How can a binder grip a surface that mixes oily side chains, positive charges and exposed backbone? Each calls for a different partner, and all lie close together at this site on a type II toxin-antitoxin system PemK/MazF family toxin from a Thorarchaeota archaeon. The binder is a nanobody. All structures and binding effects described here are inferred by computation, not observed.

Target sequence: MKHIQVRIRDIVYFDLGETRGHETNKTRPCLVTAIPSEAPHGKGPAGMVVVLPLTSSQHNFWTEVRVRKKGKMKNDSFVLCHQIRALDSSRAERRIAEIGSREMKRVKQVLRIMLGI

Starting nanobody: QVQLQESGGGLVQAGGSLKLSCTASGLTLNLYTMGWFRQIARKKREFVASIIWVADNINYLDSVKGRFIISRDDAKNTLYLQMNSLKPEDTAVYYCAAARLGNLINPSAEYAYWGQGTQVTVSS

Folding the sequences together gives this model.
């Protein structure tokens, strides 16, 4: 069974499920940003996670938050806050790290600014 | 009233180190890209390093990468530049600058606020 339990602030490889014919490697590291069934009192839908993909490539944009290498990460990485998406939690394949509370605070602040809330 | 105040410049021997500070007042730094620039005599200002404050995303001029390290103190609203393995070519007036909602790489014209500069002199 591929389904693993994940927590907010985990970096987890997710199967993004858009493989066609000769396409491969649709598994990407993502930051688990929210779990609707767990916050604040578990009143959101079960089986869903809200994630932000990561890249090791440094880009020019303010919406990309640096996360220091930790756990099983190979490099410092950047959280792509503008690529927020919801996934079925069963797409989680492998947990590799947990980001720090300071890094998570930065991610939340970029999301607030970007979304105008 | 926005103010950027640099300090920490001085005279140092080649191979030595200095740490520059830039204290900002009147700015919410999470809304800014902060940059270090330098002006070598009779030349145009040259980019040295920058940080997108909220994103903690940092870039360096290639010739200083590995020798210069940007850092910060959020509580003190202060940007730092640790300059190691200094060379005579690093002699310049160093400026701190701020660009609102800037990306990592910006032309100097997009930086609206500038400090008065601090002199760094590296003797051989």
């Amino acid at each position: 069974m591929k389904h693993i339990q994940v927590r907010i602030r985990d970096i987890v490889y997710f199967d993004l499920g858009e493989t066609r014919g000769h396409e491969t490697n649709k598994t990407r590291p993502c930051l688990v940003t929210a779990i609707p069934s767990e916050a604040p009192h578990g009143k959101g839908p079960a089986g869903m996670v809200v994630v932000l993909p990561l890249t090791s490539s440094q880009h020019n944009f303010w919406t990309e938050v640096r996360v220091r290498k930790k756990g099983k990460m190979k490099n410092d990485s950047f959280v792509l806050c503008h690529q927020i998406r919801a996934l079925d939690s069963s797409r989680a394949e492998r947990r590799i790290a947990e980001i720090g509370s300071r890094e998570m605070k930065r991610v939340k602040q970029v999301l607030r600014i970007m979304l105008g809330i | 009233q926005v103010q950027l105040q640099e300090s920490g410049g001085g005279l140092v021997q080649a191979g030595g180190s200095l740490k520059l500070s830039c204290t900002a007042s009147g700015l919410t730094l999470n809304l800014y890209t902060m940059g270090w620039f330098r002006q070598i005599a009779r030349k145009k200002r040259e980019f040295v390093a920058s940080i997108i404050w909220v994103a903690d995303n940092i870039n360096y001029l290639d010739s200083v990468k590995g020798r210069f390290i940007i850092s910060r103190d959020d509580a003190k609203n202060t940007l730092y530049l640790q300059m190691n393995s200094l060379k005579p070519e690093d002699t310049a007036v160093y400026y701190c600058a701020a660009a609102r909602l800037g990306n990592l790489i910006n032309p100097s014209a997009e930086y609206a606020y500038w400090g008065q500069g601090t002199q760094v002199t590296v003797s051989s």

Numbering runs sequentially along each chain, without an antibody scheme. The target offers a loop (Gln58, Asn60, Phe61, Trp62), strands (Glu64, Val65, Arg66, Phe78) and a helix (Arg106, Gln109, Val110, Ile113). Every edit is made in the current lead, initially the starting nanobody.

## Variant 1

In CDR2, binder Ala55 rests on target Val65 and pairs backbones with Arg66, while binder Asp56 forms a salt bridge with target Arg106. What does Ala55Gly/Asp56Gln do?

Computed binding goes down sharply, and no reliable pose emerges. Losing the charge and loosening the backbone could both contribute.

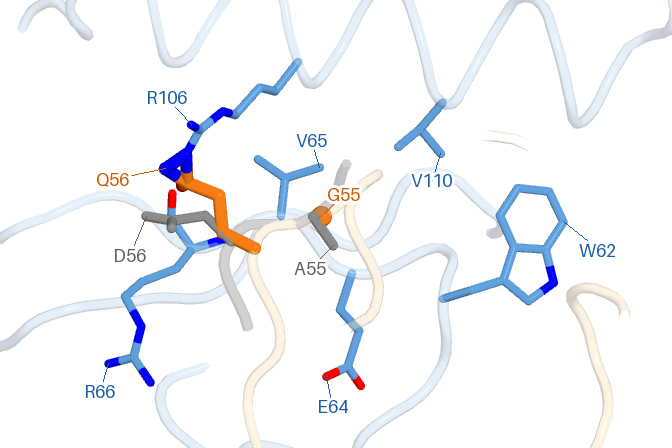
Ala55Gly/Asp56Gln near target Val65, Arg66 and Arg106, with old side chains gray, new ones orange and target residues blue. The close-ups each come from a single predicted structure, whose polar contacts are dashed; some don't hold up in repeat predictions, and the text doesn't count them.

## Variant 2

Binder Ile52 touches target Trp62, and binder Asn103 lies against target Asn60 and Phe61, hydrogen-bonding to the Trp62 backbone. What if both shrink along with Asp56, in Ile52Ser/Asp56Gly/Asn103Gly?

This is expected to hurt greatly, and the nanobody's placement becomes uncertain. Several contacting side chains disappear together, so none can be singled out.

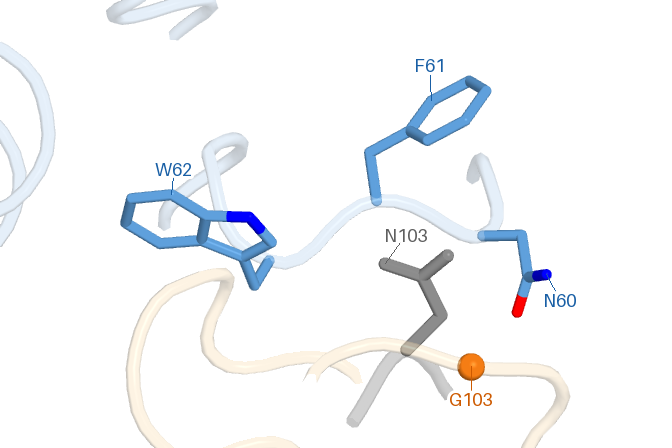
Asn103Gly, overlaid on the earlier pose, beside target Asn60, Phe61 and Trp62.

## Variant 3

The backbones of binder Ile58 and Ile105 hydrogen-bond to target Gln58 and Asn60, respectively; binder Glu110 has no steady partner. How does Ile58Thr/Ile105Glu/Glu110Ala fare?

It is a far poorer predicted binder, without a dependable pose. Backbone bonds can survive substitution, but the new side chains may disturb the loops that present them.

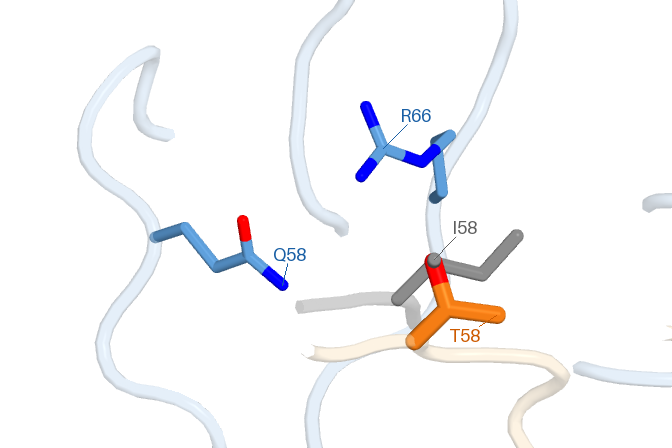
Ile58Thr beside target Gln58 and Arg66.

## Variant 4

Neither Met34 in the binder's CDR1 nor Glu110 in its CDR3 steadily touches the target. Does Met34Leu/Glu110Ser matter?

The pair is predicted to be beneficial and gives the new current lead. Neither new residue makes steady contact, and binder Asn103 loses its hold on the target loop. The contacts do not explain the gain.

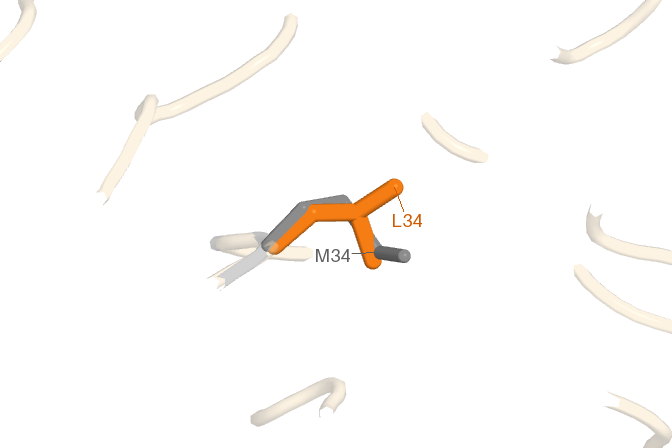
Met34Leu, with no target residue close enough to draw.

## Variant 5

Binder Leu31, in CDR1, leans on target Ile113. Binder Asp56 now forms salt bridges with both target Arg66 and Arg106. What follows from Leu31Gly/Asp56Phe?

The variant is expected to be a much weaker binder and has no clear pose. It plausibly sacrifices both hydrophobic contact and charge pairing.

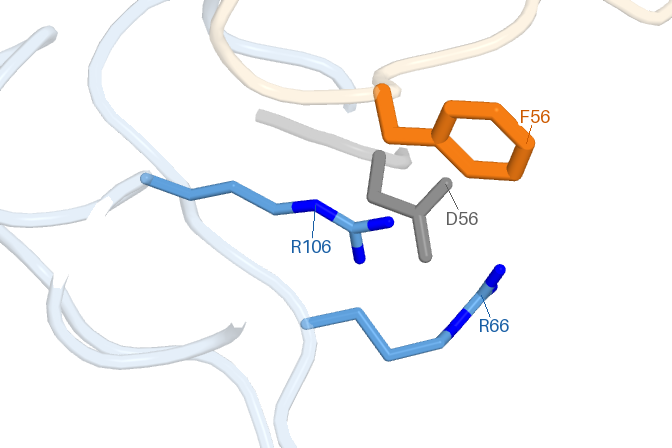
Asp56Phe beside target Arg66 and Arg106.

## Variant 6

Binder Ser108, in CDR3, has no lasting target contact. What comes of Ser108Ala?

Computed binding goes up, and the edit joins the current lead. Ala108 also lacks a steady partner, but binder Ile52 and Ile105 gain contact with target Asn60, suggesting an indirect effect on loop shape.

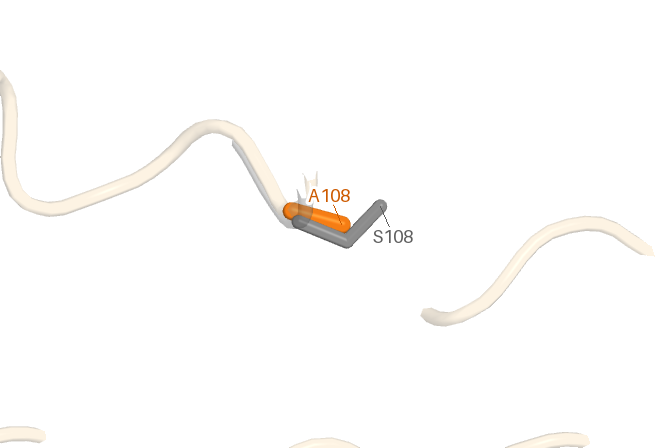
Ser108Ala, with no target residue close enough to draw.

## Variant 7

Next to the arginine-paired Asp56, binder Asn57 hydrogen-bonds to target Gln58 and touches Phe78. How does Asp56Gln/Asn57Tyr compare?

It is predicted to be strongly deleterious, leaving the pose unresolved. Glutamine cannot form salt bridges, and tyrosine may crowd its neighbours.

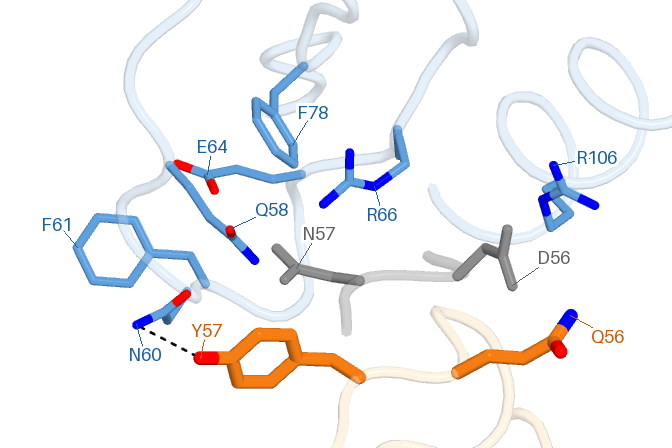
Asp56Gln/Asn57Tyr among target Gln58, Arg66, Phe78 and Arg106.

## Variant 8

Binder Val54, in CDR2, nestles against Gln109 and Val110 of the target helix. What happens with Val54Gln?

This edit alone is expected to hurt badly, and no trustworthy pose remains. A longer, polar side chain probably fits poorly where compact, nonpolar valine sits.

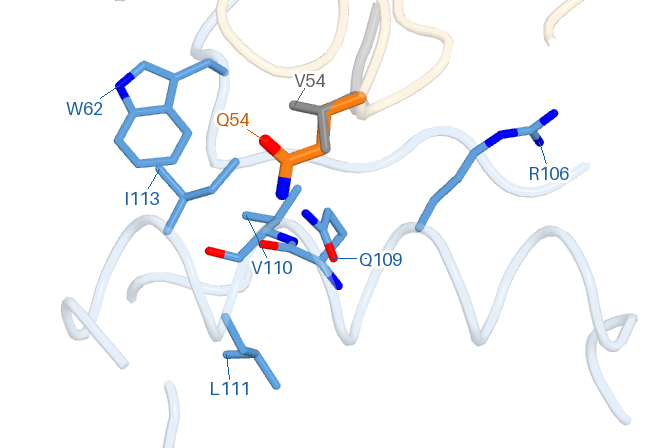
Val54Gln, overlaid on the earlier pose, near target Trp62, Gln109, Val110 and Ile113.

## Variant 9

Binder Ile105, in CDR3, rests against target Asn60. What is the effect of Ile105Asn?

It is predicted to be roughly neutral and is not kept. Asparagine only grazes Asn60, suggesting that the isoleucine contact contributes little.

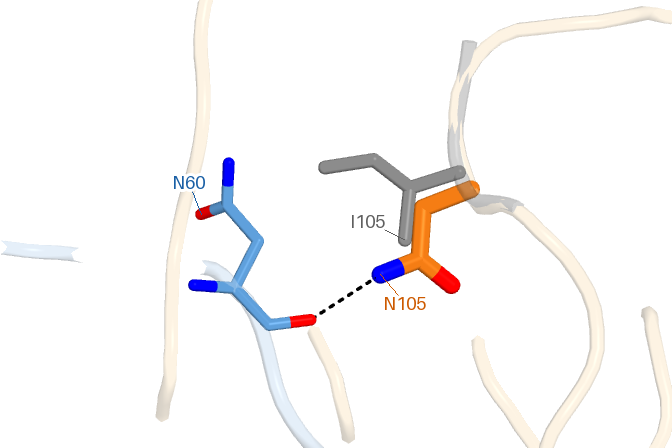
Ile105Asn beside target Asn60.

## Variant 10

Binder Asn57 still meets target Gln58 and Phe78, while binder Asn103 and Leu104 now lack steady contacts. What does Asn57Gln/Asn103Lys/Leu104Ser bring?

It is a better predicted binder and becomes the current lead. Binder Gln57 hydrogen-bonds to the backbone of target Asn60, Phe61 and Glu64, and lies against Asn60 and Phe78. Its extra methylene may let the amide reach these backbone groups. The two CDR3 residues still make no steady contact, but they could share the credit.

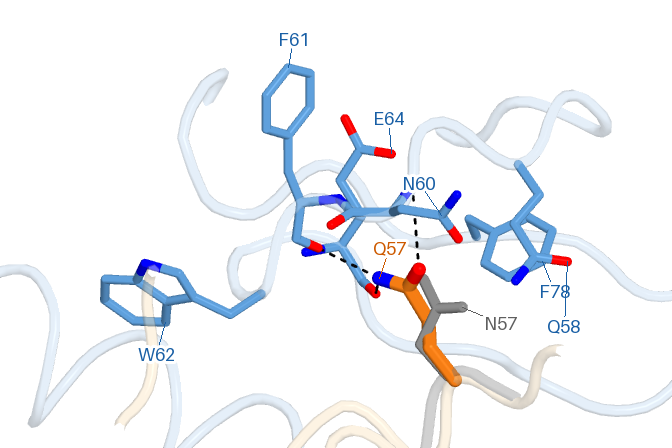
Asn57Gln among target Gln58, Asn60, Phe61, Glu64 and Phe78.

## Variant 11

Binder Leu31 touches target Ile113, while the binder's Asp56 holds the arginines and its Gln57 bonds to the target backbone. Where does Leu31Ile/Asp56Tyr/Gln57His leave things?

Computed binding goes down steeply, with no convincing pose. The negative charge is gone, and histidine's ring may not reproduce glutamine's hydrogen bonds.

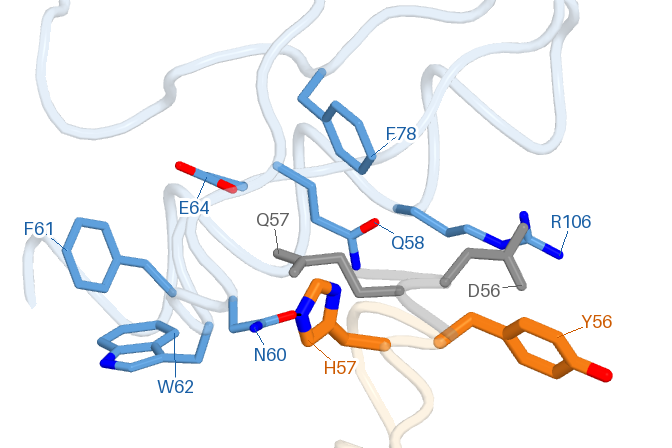
Asp56Tyr/Gln57His near target Asn60, Phe61, Glu64, Phe78 and Arg106.

## Variant 12

Binder Ile52 in CDR2 and Leu101 in CDR3 both press on target Trp62. What if one shrinks and the other grows, in Ile52Gly/Leu101Phe?

The result is expected to be a far weaker binder and cannot be placed reliably. Glycine may leave a gap beside the indole ring, while phenylalanine may crowd it.

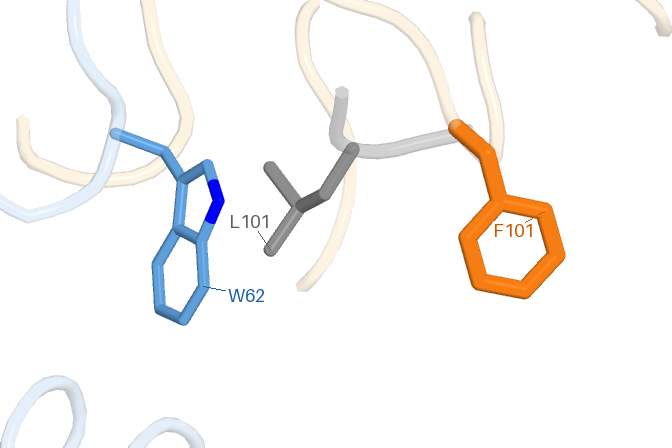
Leu101Phe, overlaid on the earlier pose, beside target Trp62.

## Variant 13

Binder Val54 meets the target helix, and binder Ala55 now touches target Trp62 while pairing backbones with Arg66. How does Val54Tyr/Ala55Leu do?

It is a much poorer predicted binder, lacking a settled pose. This part of CDR2 probably sits too close to the target to accept the added bulk.

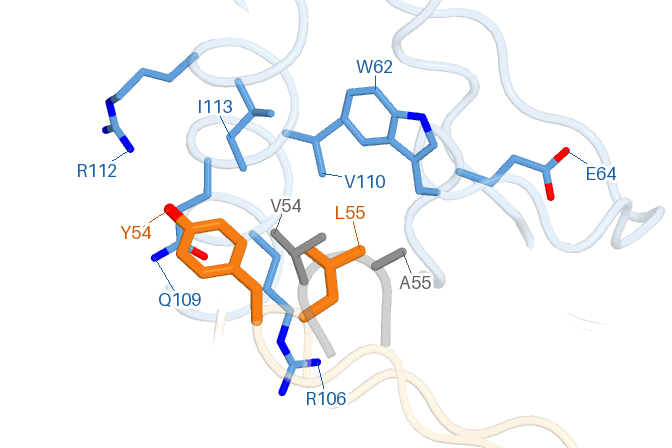
Val54Tyr/Ala55Leu near target Trp62, Gln109, Val110 and Ile113.

## Variant 14

Binder Asp56 pairs with both target arginines, and its backbone hydrogen-bonds to Arg66. Binder Ile105 now only brushes target Asn60. What results from Asp56Tyr/Ile105Val?

The pair is predicted to be deleterious. Tyrosine lies against Arg66 and Arg106, but the salt bridges and backbone bond are lost. Valine brushes Asn60 as before, so position 56 is the likelier cause.

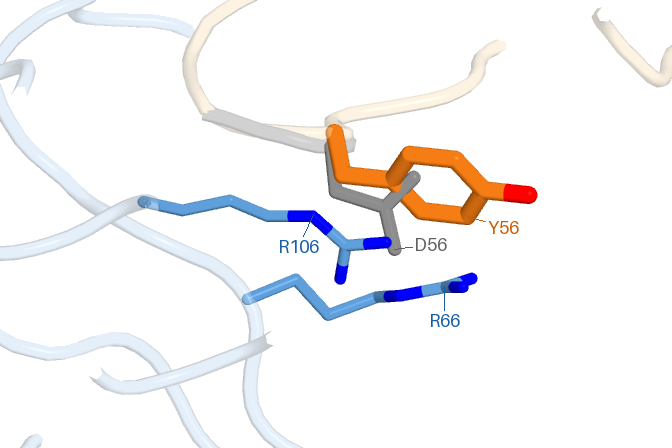
Asp56Tyr beside target Arg66 and Arg106.

## Variant 15

Binder Ala55 contacts target Trp62 and Arg66, and binder Gly102, in CDR3, skims that same tryptophan. What about Ala55Phe/Gly102Phe?

It is expected to hurt severely, and the pose is indeterminate. Either ring could clash, and replacing glycine may also restrict CDR3.

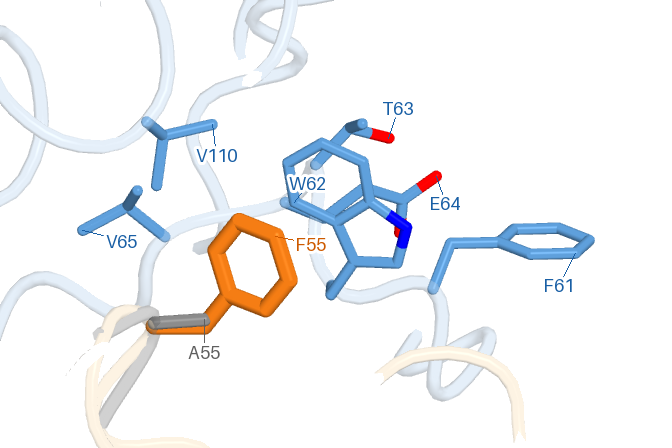
Ala55Phe, overlaid on the earlier pose, near target Trp62, Glu64, Val65 and Val110.

## The resulting design

Variant 10 is the best overall and is expected to be a far stronger binder than the start. It carries Met34Leu/Asn57Gln/Asn103Lys/Leu104Ser/Ser108Ala/Glu110Ser, and its interface is modelled with confidence.

Final nanobody: QVQLQESGGGLVQAGGSLKLSCTASGLTLNLYTLGWFRQIARKKREFVASIIWVADQINYLDSVKGRFIISRDDAKNTLYLQMNSLKPEDTAVYYCAAARLGKSINPAASYAYWGQGTQVTVSS

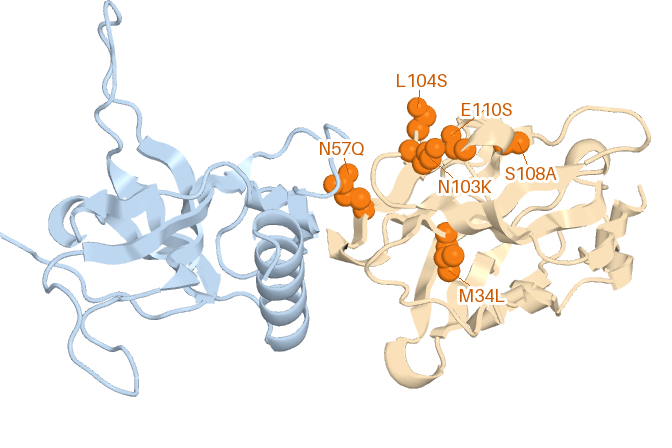
The final complex, with the target pale blue, the binder pale orange and side chains that differ from the start as orange spheres.

The predictions favor an interface centred on CDR2. They point to a compact, nonpolar binder Val54 against the target helix, a small Ala55 pairing backbones with target Arg66, and an acidic Asp56 meeting target Arg66 and Arg106. Binder Gln57 supplies an amide that reaches the target backbone, while binder Ile58 and Asn59 add hydrogen bonds to the target loop. Aliphatic side chains complete the grip: binder Ile52 and Leu101 on target Trp62, and binder Leu31 on target Ile113.

Of these positions, only 54 is edited alone, so the other preferences are less certain. The predictions favor exploring residues outside direct contact, while avoiding loss of the charge at binder position 56, long polar side chains at 54, bulk at 54 or 55, and truncation of the hydrophobic contacts.